# Minibinder mutations against a Cthe-2314-like HEPN domain

The target was a Cthe-2314-like HEPN domain-containing protein from Enterococcaceae.

Target sequence: MFKNSLMYFNEKTKVDEVKLLLQTYDQLDKEKDKNEIYGLEGKLITIMKERIYSRYLRVAKECLKLRNDNFGFMLMSVNCILIELFYQLENGIDKTNDHVSNNKIEDAFKVVIPKLNSDFNKKTGLSFYKDVRCKLIHQAQTNKNVALSNETPTMIYPYKAGGYTVYNPELFFYQIEKIYKELFDEALNQNNKLLKCNIIEKVRNIAFKG

Starting binder sequence: SKEMSDKDLRKLMKLQKKVNKAISDGDKKAMKKTAKEVEALLAEVEAEGDTEAQRNARKLLGKLAFFLS

Structure prediction before any mutation:
């Protein structure tokens, strides 16, 4: 028996429960009850964390155990989804590539890719967006002279004998997992109030719009 | 006791929206104008000793600098 994905926010929490928690959060904020609102903020953020882990990070880890090169395209597609979502959470953005919001998808990659490796910059992120994300999402392929492999020693490996650039989906995934751990640590354990508000607003948008 | 003040949080939320809009519009003039507003807030929160607000203001300023470069 599978859970109804339209009724469940994550594996454990129903959308209606999230809506009620948000209503309570709004009431506590209006009444300025600082002590009780702190606990509820943590709960809402944890509910979002579990959504991401249960739907993407945990599943991707199971795919890695299979050691099948065919999963490299699927894993890199998941990596792209996670990069776009990270940008939205970190910056308080509802959606990317939404004509109403004018937020550009490529900006997520320009910003987030450099966080994955100190050698990466804005140009690295733009190249990843054009050569990997756009082709992968629309055509289930990469650009010409771009390939995916979990067997390279670095995240981006130049295979000069053919003019190929090889991206390693597994190494990208590990760094993406690391930045997600850091994001939620900053929200939950370092008590970054602005980041908490950004994440809770994303929870609200999902629960009421989706 | 160590949490960012509600006043500084509201200012940061407002500036975050302005930063996001300027970037999404590709409006470099608006980015530069908003950067001056973030710098003014940073000076204010530094004088107040609100270290969380300072950290967040510096992040906003860094984002603008990234897109202006």
């Amino acid at each position: 028996m599978f859970k109804n994905s339209l009724m469940y926010f994550n594996e454990k929490t129903k959308v209606d429960e999230v809506k009620l928690l948000l209503q309570t959060y709004d009431q506590l904020d209006k009444e300025k009850d600082k002590n009780e609102i702190y606990g509820l903020e943590g709960k809402l953020i944890t509910i979002m964390k579990e959504r991401i882990y249960s739907r993407y990070l945990r599943v991707a880890k199971e795919c890695l155990k299979l050691r099948n090169d065919n999963f490299g395209f699927m894993l890199m597609s998941v990596n792209c989804i996670l990069i776009e979502l990270f940008y939205q959470l970190e910056n308080g953005i509802d959606k990317t590539n939404d004509h109403v919001s004018n937020n550009k998808i490529e900006d997520a990659f320009k910003v987030v890719i450099p966080k994955l490796n100190s050698d990466f910059n804005k140009k690295t992120g733009l190249s990843f967006y054009k050569d990997v994300r756009c082709k992968l999402i629309h055509q289930a392929q990469t650009n010409k002279n771009v390939a995916l492999s979990n067997e390279t020693p670095t995240m981006i490996y130049p295979y000069k004998a053919g003019g190929y650039t090889v991206y390693n989906p597994e190494l990208f995934f590990y760094q993406i997992e690391k930045i997600y751990k850091e994001l939620f640590d900053e929200a939950l354990n370092q008590n970054n109030k602005l980041l908490k508000c950004n994440i809770i607003e994303k929870v609200r948008n999902i629960a009421f719009k989706g | 006791s160590k949490e960012m003040s509600d006043k500084d949080l509201r200012k940061l939320m407002k500036l975050q929206k302005k930063v996001n809009k300027a970037i999404s519009d590709g409006d470099k003039k608006a980015m530069k104008k908003t950067a001056k507003e973030v710098e003014a807030l940073l000076a204010e929160v530094e004088a107040e000793g609100d270290t969380e607000a300072q950290r967040n203001a510096r992040k906003l300023l860094g984002k603008l600098a990234f897109f202006l470069s």

All structures and outcomes here were computed predictions, not experimental measurements.

## 1. Gln16His and Ile23Asn

Gln16His with Ile23Asn greatly weakened predicted affinity relative to the starting design. In binder helix 1, Gln16 had hydrogen-bonded to target Asn198, while Ile23 had only grazed target Asp107. The mutant could not be placed reliably on the target, so its contacts offered no explanation. A rigid histidine ring may have missed the bond made by the flexible glutamine, and asparagine tends to destabilize helices.

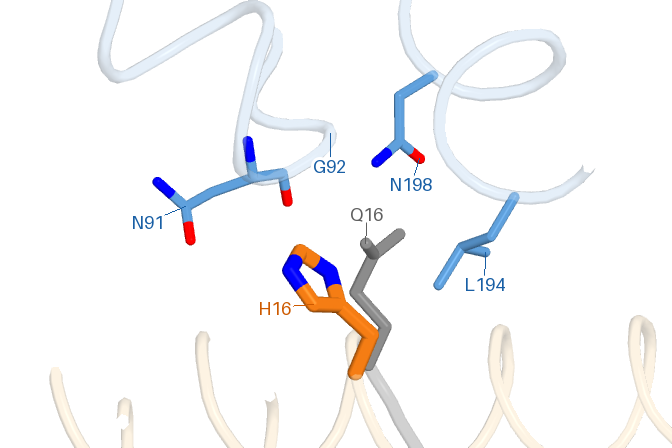
Gln16His laid onto the starting design's pose, with the old side chain gray, the new one orange, and target Asn91, Gly92, Leu194 and Asn198 blue. Only one of the repeated predictions is pictured each time, with dashes for its possible hydrogen bonds; some don't hold up in repeat predictions, and the text doesn't count them.

## 2. Met13Leu and Ile23Val

For Met13Leu with Ile23Val, predicted affinity went up. In binder helix 1, Met13 had rested against target Cys197, whereas Leu13 met target Leu194. Binder Val23 stayed peripheral, brushing target Tyr87 and Asp107. Binder Leu12 also gained contact with target Leu194, binder Gln16 settled against target Asn91, and binder Lys63 formed a hydrogen bond to target Tyr87.

The branched leucine may have fitted the hydrophobic patch more snugly, although neither mutation was tested alone. Both were carried forward in the current lead.

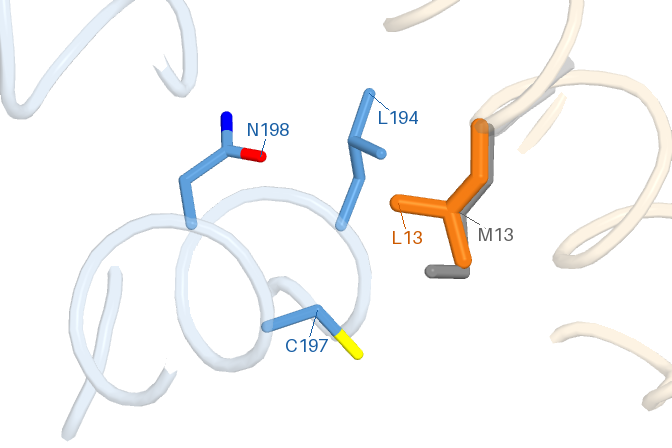
Met13Leu beside target Leu194, Cys197 and Asn198.

## 3. Asp6Asn and Asn20Gly

Relative to the current lead, Asp6Asn with Asn20Gly was predicted to strongly disfavor complex formation. Binder position 6 had no persistent target contact before or after. Further along helix 1, Asn20 had hydrogen-bonded to the backbone of target Asn91 and leaned on target Ile93, and glycine did neither. Those losses, together with glycine's tendency to loosen a helix, offered a plausible explanation, though the pair was not separated.

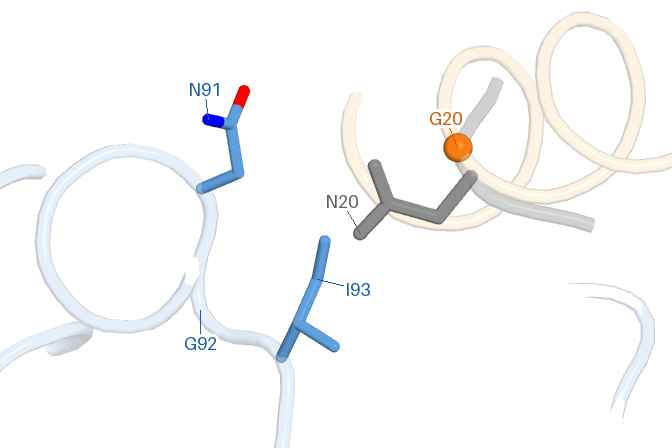
Asn20Gly beside target Asn91, Gly92 and Ile93.

## 4. Asn20Arg and Lys59Tyr

The Asn20Arg and Lys59Tyr substitutions sharply reduced modelled affinity. No dependable arrangement of the complex emerged, leaving only the old contacts to reason from. Arginine may have been too long to reproduce the bond from binder Asn20 to the target Asn91 backbone. In binder helix 3, an uncharged tyrosine could not replace the salt bridge from Lys59 to target Glu186.

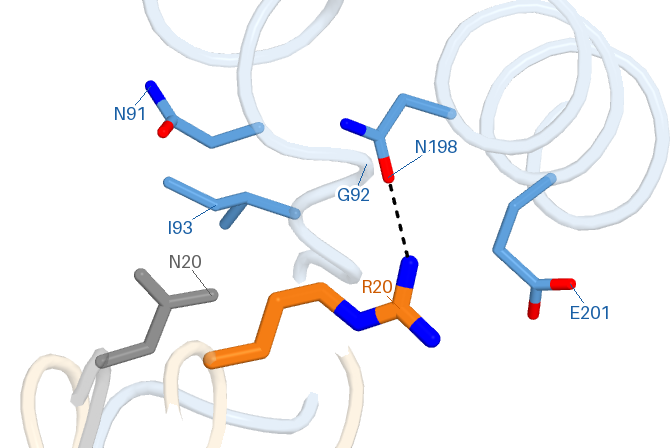
Asn20Arg with target Asn91, Gly92, Ile93, Asn198 and Glu201.

## 5. Phe66Glu and Ser69Tyr

With Phe66Glu and Ser69Tyr, affinity was expected to decrease. In binder helix 3, Phe66 had lain against target Lys110, Val111 and Lys122, but glutamate kept only the backbone hydrogen bond to Lys122. At the binder's C-terminus, Ser69 had made its own backbone bond to that lysine, which Tyr69 merely skimmed.

New contacts from binder Lys63 to target Val111 and from binder Phe67 to target Lys110 did not compensate. Lysines have long hydrocarbon stems, so this patch may have suited an aromatic ring better than an opposite charge.

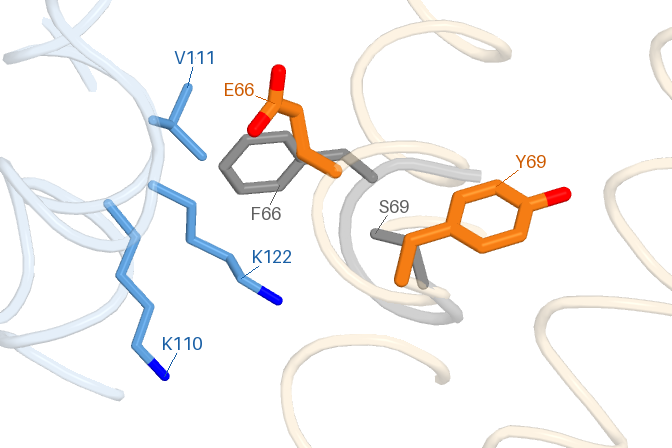
Phe66Glu and Ser69Tyr beside target Lys110, Val111 and Lys122.

## 6. Arg10Lys and Leu13Ala

Predicted affinity after Arg10Lys and Leu13Ala was reduced. Neither side chain at binder position 10 held a lasting target contact. Binder Ala13 scarcely reached target Leu194, and its neighbor Leu12 lost contact with that residue too.

Binder Glu3 and Asp6 gained salt bridges to target Lys193, and binder Gln16 met target Leu194. These gains apparently could not replace the hydrophobic cover that two leucines had provided.

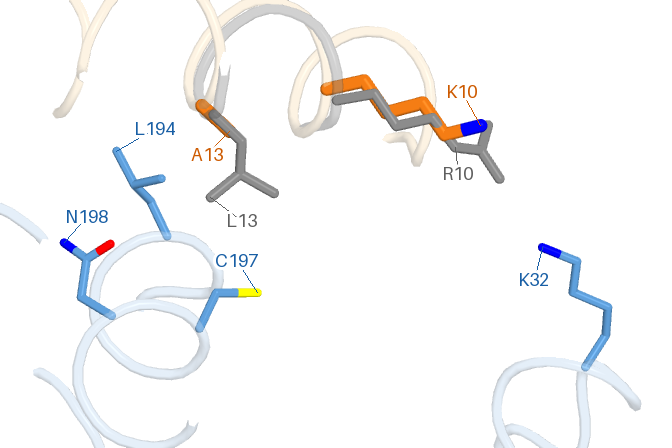
Leu13Ala and Arg10Lys with target Lys32, Leu194, Cys197 and Asn198.

## 7. Val45Ala

Val45Ala left predicted affinity about as it was. The position lay in binder helix 2, where neither valine nor alanine engaged the target steadily, which probably explained why trimming it mattered little. The mutation was not carried forward.

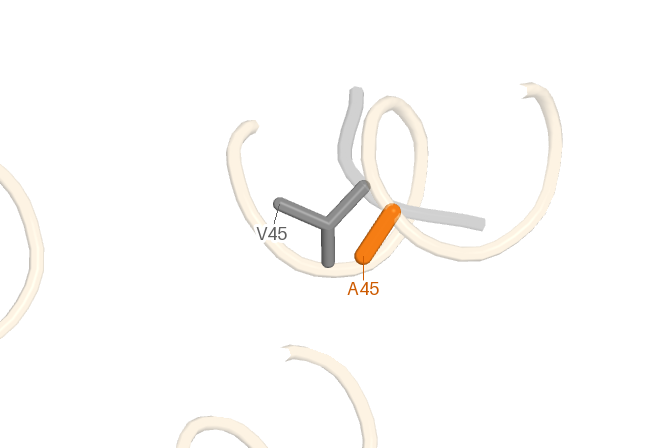
Val45Ala, with no target residue close enough to be drawn.

## 8. Glu52Asp

For Glu52Asp, computed affinity went up. In binder helix 3, Glu52 had touched target Asn192 and hydrogen-bonded to the backbone of target Lys193. Aspartate kept the bond but gave up the Asn192 contact. Elsewhere, binder Glu3 gained packing and a hydrogen bond with target Tyr38.

Being one methylene shorter, aspartate may have held the same backbone with less flexibility to lose, though the contacts did not show how it influenced binder Glu3. This mutant became the current lead.

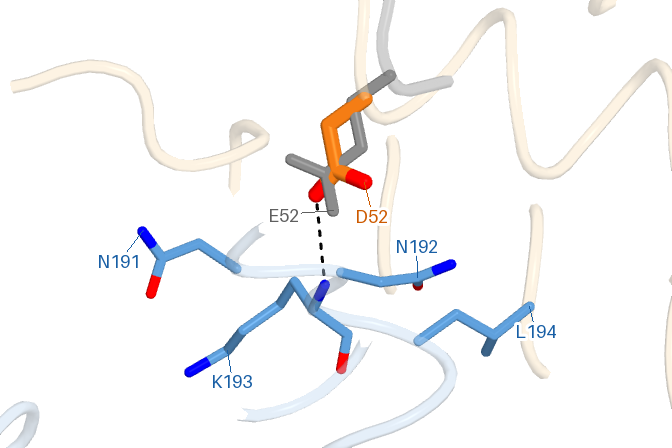
Glu52Asp beside target Asn191, Asn192, Lys193 and Leu194.

## 9. Gln16Arg and Asp52Glu

Compared with the current lead, Gln16Arg with Asp52Glu was predicted to disfavor complex formation by a wide margin. Binder Gln16 had fitted against target Asn91 and Leu194, hydrogen-bonding to both the Asn91 backbone and target Asn198. Arginine retained only the Asn198 bond and shifted onto target Gly92. Binder Asn20 lost target Ile93 and binder Lys63 lost target Tyr87, although binder Leu13 gained target Cys197.

Binder Glu52 still bonded to the target Lys193 backbone, but it reversed the preceding mutation. The size of the drop suggested an additional cost from the bulky arginine.

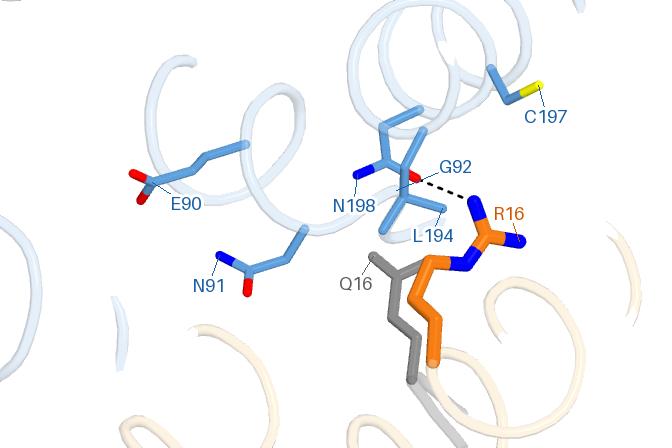
Gln16Arg among target Asn91, Gly92, Leu194 and Asn198.

## 10. Met4Ala and Asp52Ala

The Met4Ala and Asp52Ala substitutions greatly reduced predicted affinity. Both removed a contact with target Lys193: Met4, in the binder's N-terminal loop, had packed against it, and binder Asp52 had bonded to its backbone. In the mutant, Ala4 had no stable partner and Ala52 only brushed target Asn191.

Binder Glu3 also let go of target Tyr38. A new hydrogen bond from binder Ser5 to target Lys193 and contact between binder Leu13 and target Cys197 seemed insufficient to offset these losses.

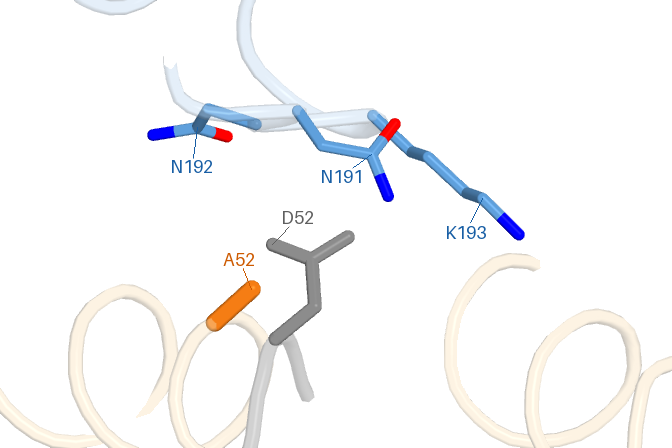
Asp52Ala beside target Asn191, Asn192 and Lys193.

## 11. Arg55Tyr and Asn56Trp

With Arg55Tyr and Asn56Trp, affinity was expected to fall steeply. In binder helix 3, Arg55 had hydrogen-bonded to the backbone and side chain of target Gln190 and rested on target Asn192, whereas tyrosine found no regular contact. Binder Trp56 packed against target Asn192 and Leu194 but lacked the hydrogen bond that asparagine had made to Asn192.

Binder Asp52 lost its bond to target Lys193 and binder Glu3 lost target Tyr38, while binder Leu13 gained target Cys197. The large rings probably disrupted a polar network along this edge of the target.

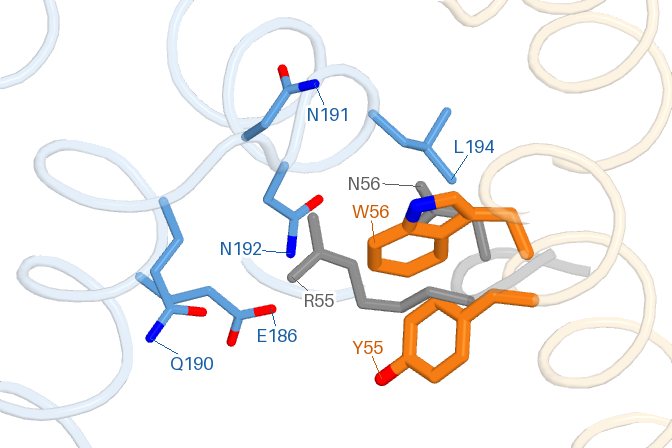
Asn56Trp and Arg55Tyr with target Glu186, Gln190, Asn191, Asn192 and Leu194.

## 12. Lys59Arg

Modelled affinity after Lys59Arg was essentially unchanged. Both residues formed a salt bridge from binder helix 3 to target Glu186, suggesting that positive charge mattered more here than exact shape. The current lead kept lysine.

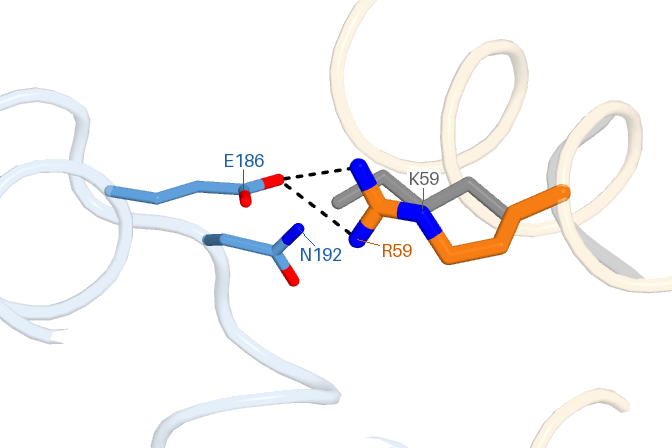
Lys59Arg beside target Glu186 and Asn192.

## 13. Asn20Ser and Val23Leu

Asn20Ser with Val23Leu weakened predicted affinity. Binder Ser20 made only glancing contacts, without asparagine's bond to the target Asn91 backbone or its packing against target Ile93. Binder Leu23, like valine, hardly reached target Asp107.

Binder Lys63 lost its hold on target Tyr87 and its packing against target Asn91. Gains by binder Ser24 at target Asn102 and Lys104, and by binder Phe67 at target Lys110, did not make up the difference. Serine may have been too short, though the leucine could also have contributed.

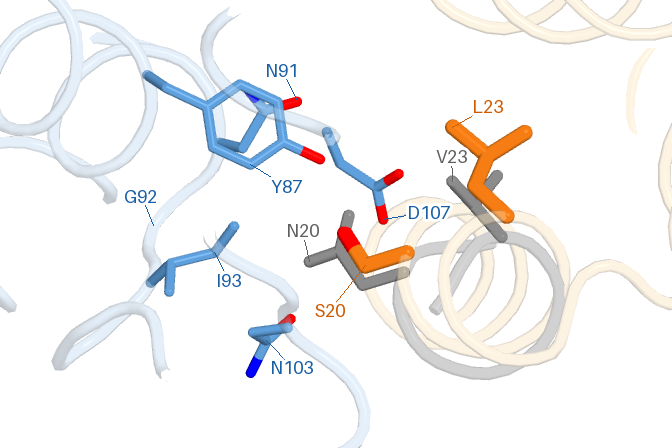
Asn20Ser and Val23Leu with target Tyr87, Asn91, Ile93, Asn103 and Asp107.

## 14. Ser24Ala and Val45Ala

For Ser24Ala with Val45Ala, computed affinity stayed roughly flat. In binder helix 1, Ala24 lay against target Lys104 as serine had, so the hydroxyl appeared dispensable. Binder position 45 again stayed out of the interface, and binder Glu3 lost its packing against target Tyr38 at little apparent cost. Neither mutation was kept.

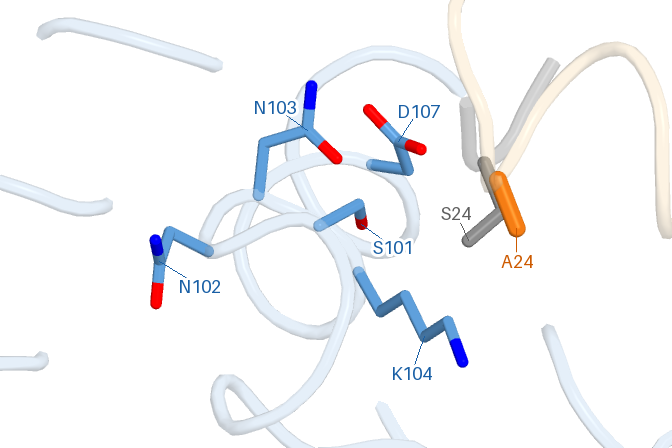
Ser24Ala near target Asn102, Asn103, Lys104 and Asp107.

## 15. Leu12Gln and Ser24Lys

Relative to the current lead, Leu12Gln with Ser24Lys was predicted to heavily disfavor complex formation. In binder helix 1, Leu12 had contacted target Leu194 and Ser24 had contacted target Lys104. The mutant's placement was too uncertain to assign new contacts. A polar amide facing the leucine, a like charge facing the lysine, or both could have been responsible.

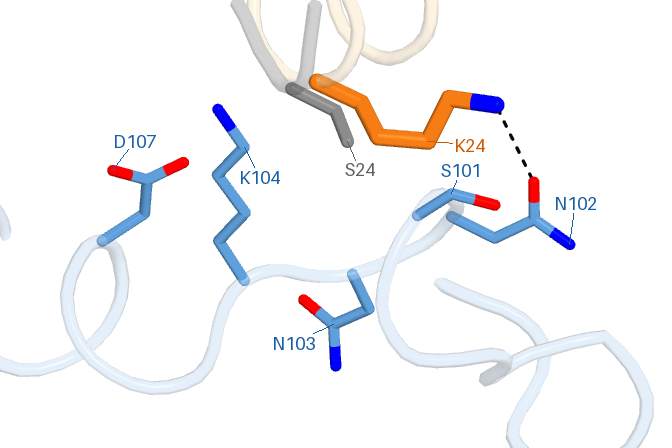
Ser24Lys near target Asn102, Asn103, Lys104 and Asp107.

## 16. Ser1Asp and Leu12Val

The Ser1Asp and Leu12Val substitutions were about neutral for predicted affinity. At the binder's N-terminus, serine had lacked a steady partner and aspartate just grazed target Asn191. Binder Val12 preserved the contact with target Leu194, suggesting that a smaller hydrophobic residue sufficed.

Binder Arg55 gained a bond to the target Asn191 backbone, while binder Leu9 and Gln16 lost packing against target Leu194 and Asn91, respectively. The current lead was retained.

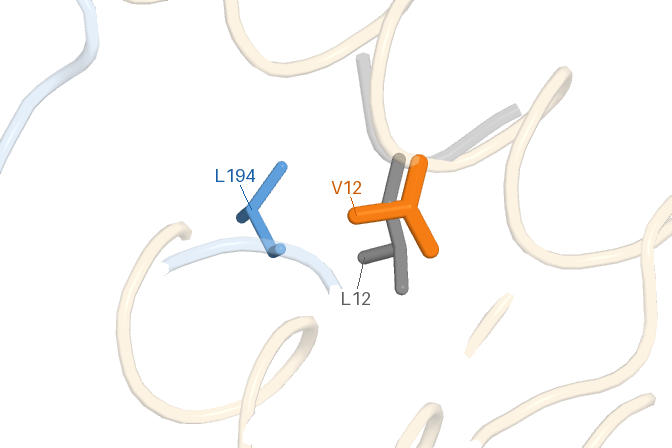
Leu12Val beside target Leu194.

## 17. Glu3Ile and Leu9Phe

With Glu3Ile and Leu9Phe, affinity was expected to decrease. Binder Glu3 had packed against target Tyr38 and Lys193, with a hydrogen bond to the first and a salt bridge to the second. Isoleucine could form neither bond and lay against target Asn191 instead.

In binder helix 1, Phe9 kept leucine's contacts with target Lys193, Leu194 and Cys197. However, binder Leu12 and Leu13 came away from target Leu194, and binder Gln16 lost packing against target Asn91. The larger ring may have propped the helix away, but its effect could not be separated from the lost polar bonds.

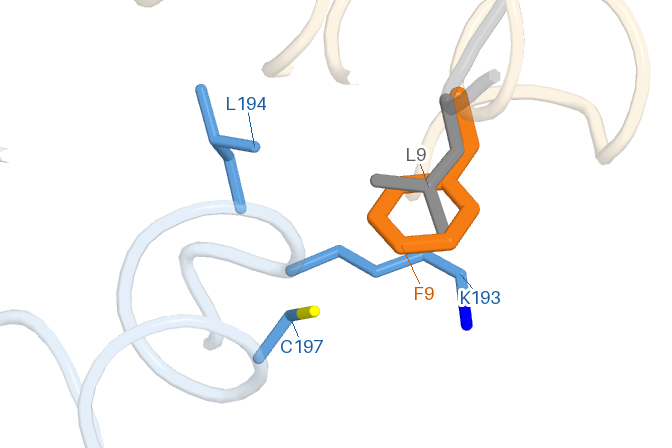
Leu9Phe beside target Lys193, Leu194 and Cys197.

## Final design and target preferences

The best design was mutant 8, which carried Met13Leu, Ile23Val and Glu52Asp. It was predicted to bind far better than the starting design, and its interface was modelled with confidence.

Final binder sequence: SKEMSDKDLRKLLKLQKKVNKAVSDGDKKAMKKTAKEVEALLAEVEAEGDTDAQRNARKLLGKLAFFLS

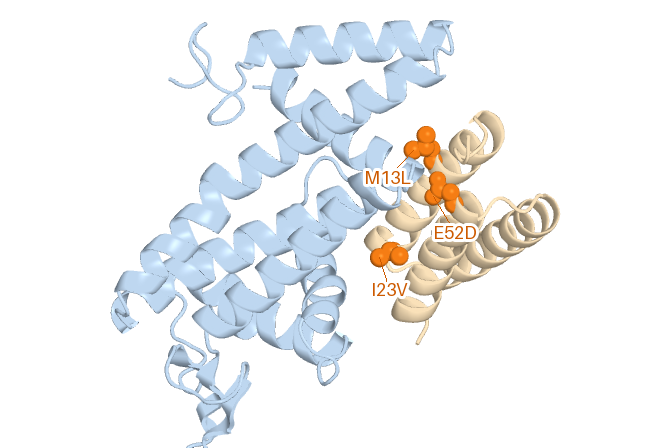
The whole final complex, with the target pale blue, the binder pale orange and the side chains that differ from the start as orange spheres.

The predictions favored medium-sized aliphatic residues at binder positions 9, 12 and 13 around target Leu194, with leucine at all three and valine tolerated at 12. They also favored keeping the aromatic binder Phe66 against target Lys110, Val111 and Lys122.

The favored polar side chains appeared to need a particular reach. Binder Gln16 and Asn20 offered amides to the target Asn91 backbone, while binder Asp52, Arg55 and Asn56 bonded along target Gln190 to Lys193. Binder Glu3 engaged target Tyr38 and Lys193, and binder Lys63 engaged target Tyr87 and Asn91. Either lysine or arginine served at binder position 59 opposite target Glu186, as did serine or alanine at binder position 24.

The predictions argued against added bulk at binder positions 9, 16, 20 and 56, truncation at 13, 20 and 52, and tyrosine at 55 or 59. They likewise disfavored a polar residue at binder position 12, a positive charge at 24 and an acid at 66. These cautions came from paired mutations, so each was an inference rather than an isolated effect.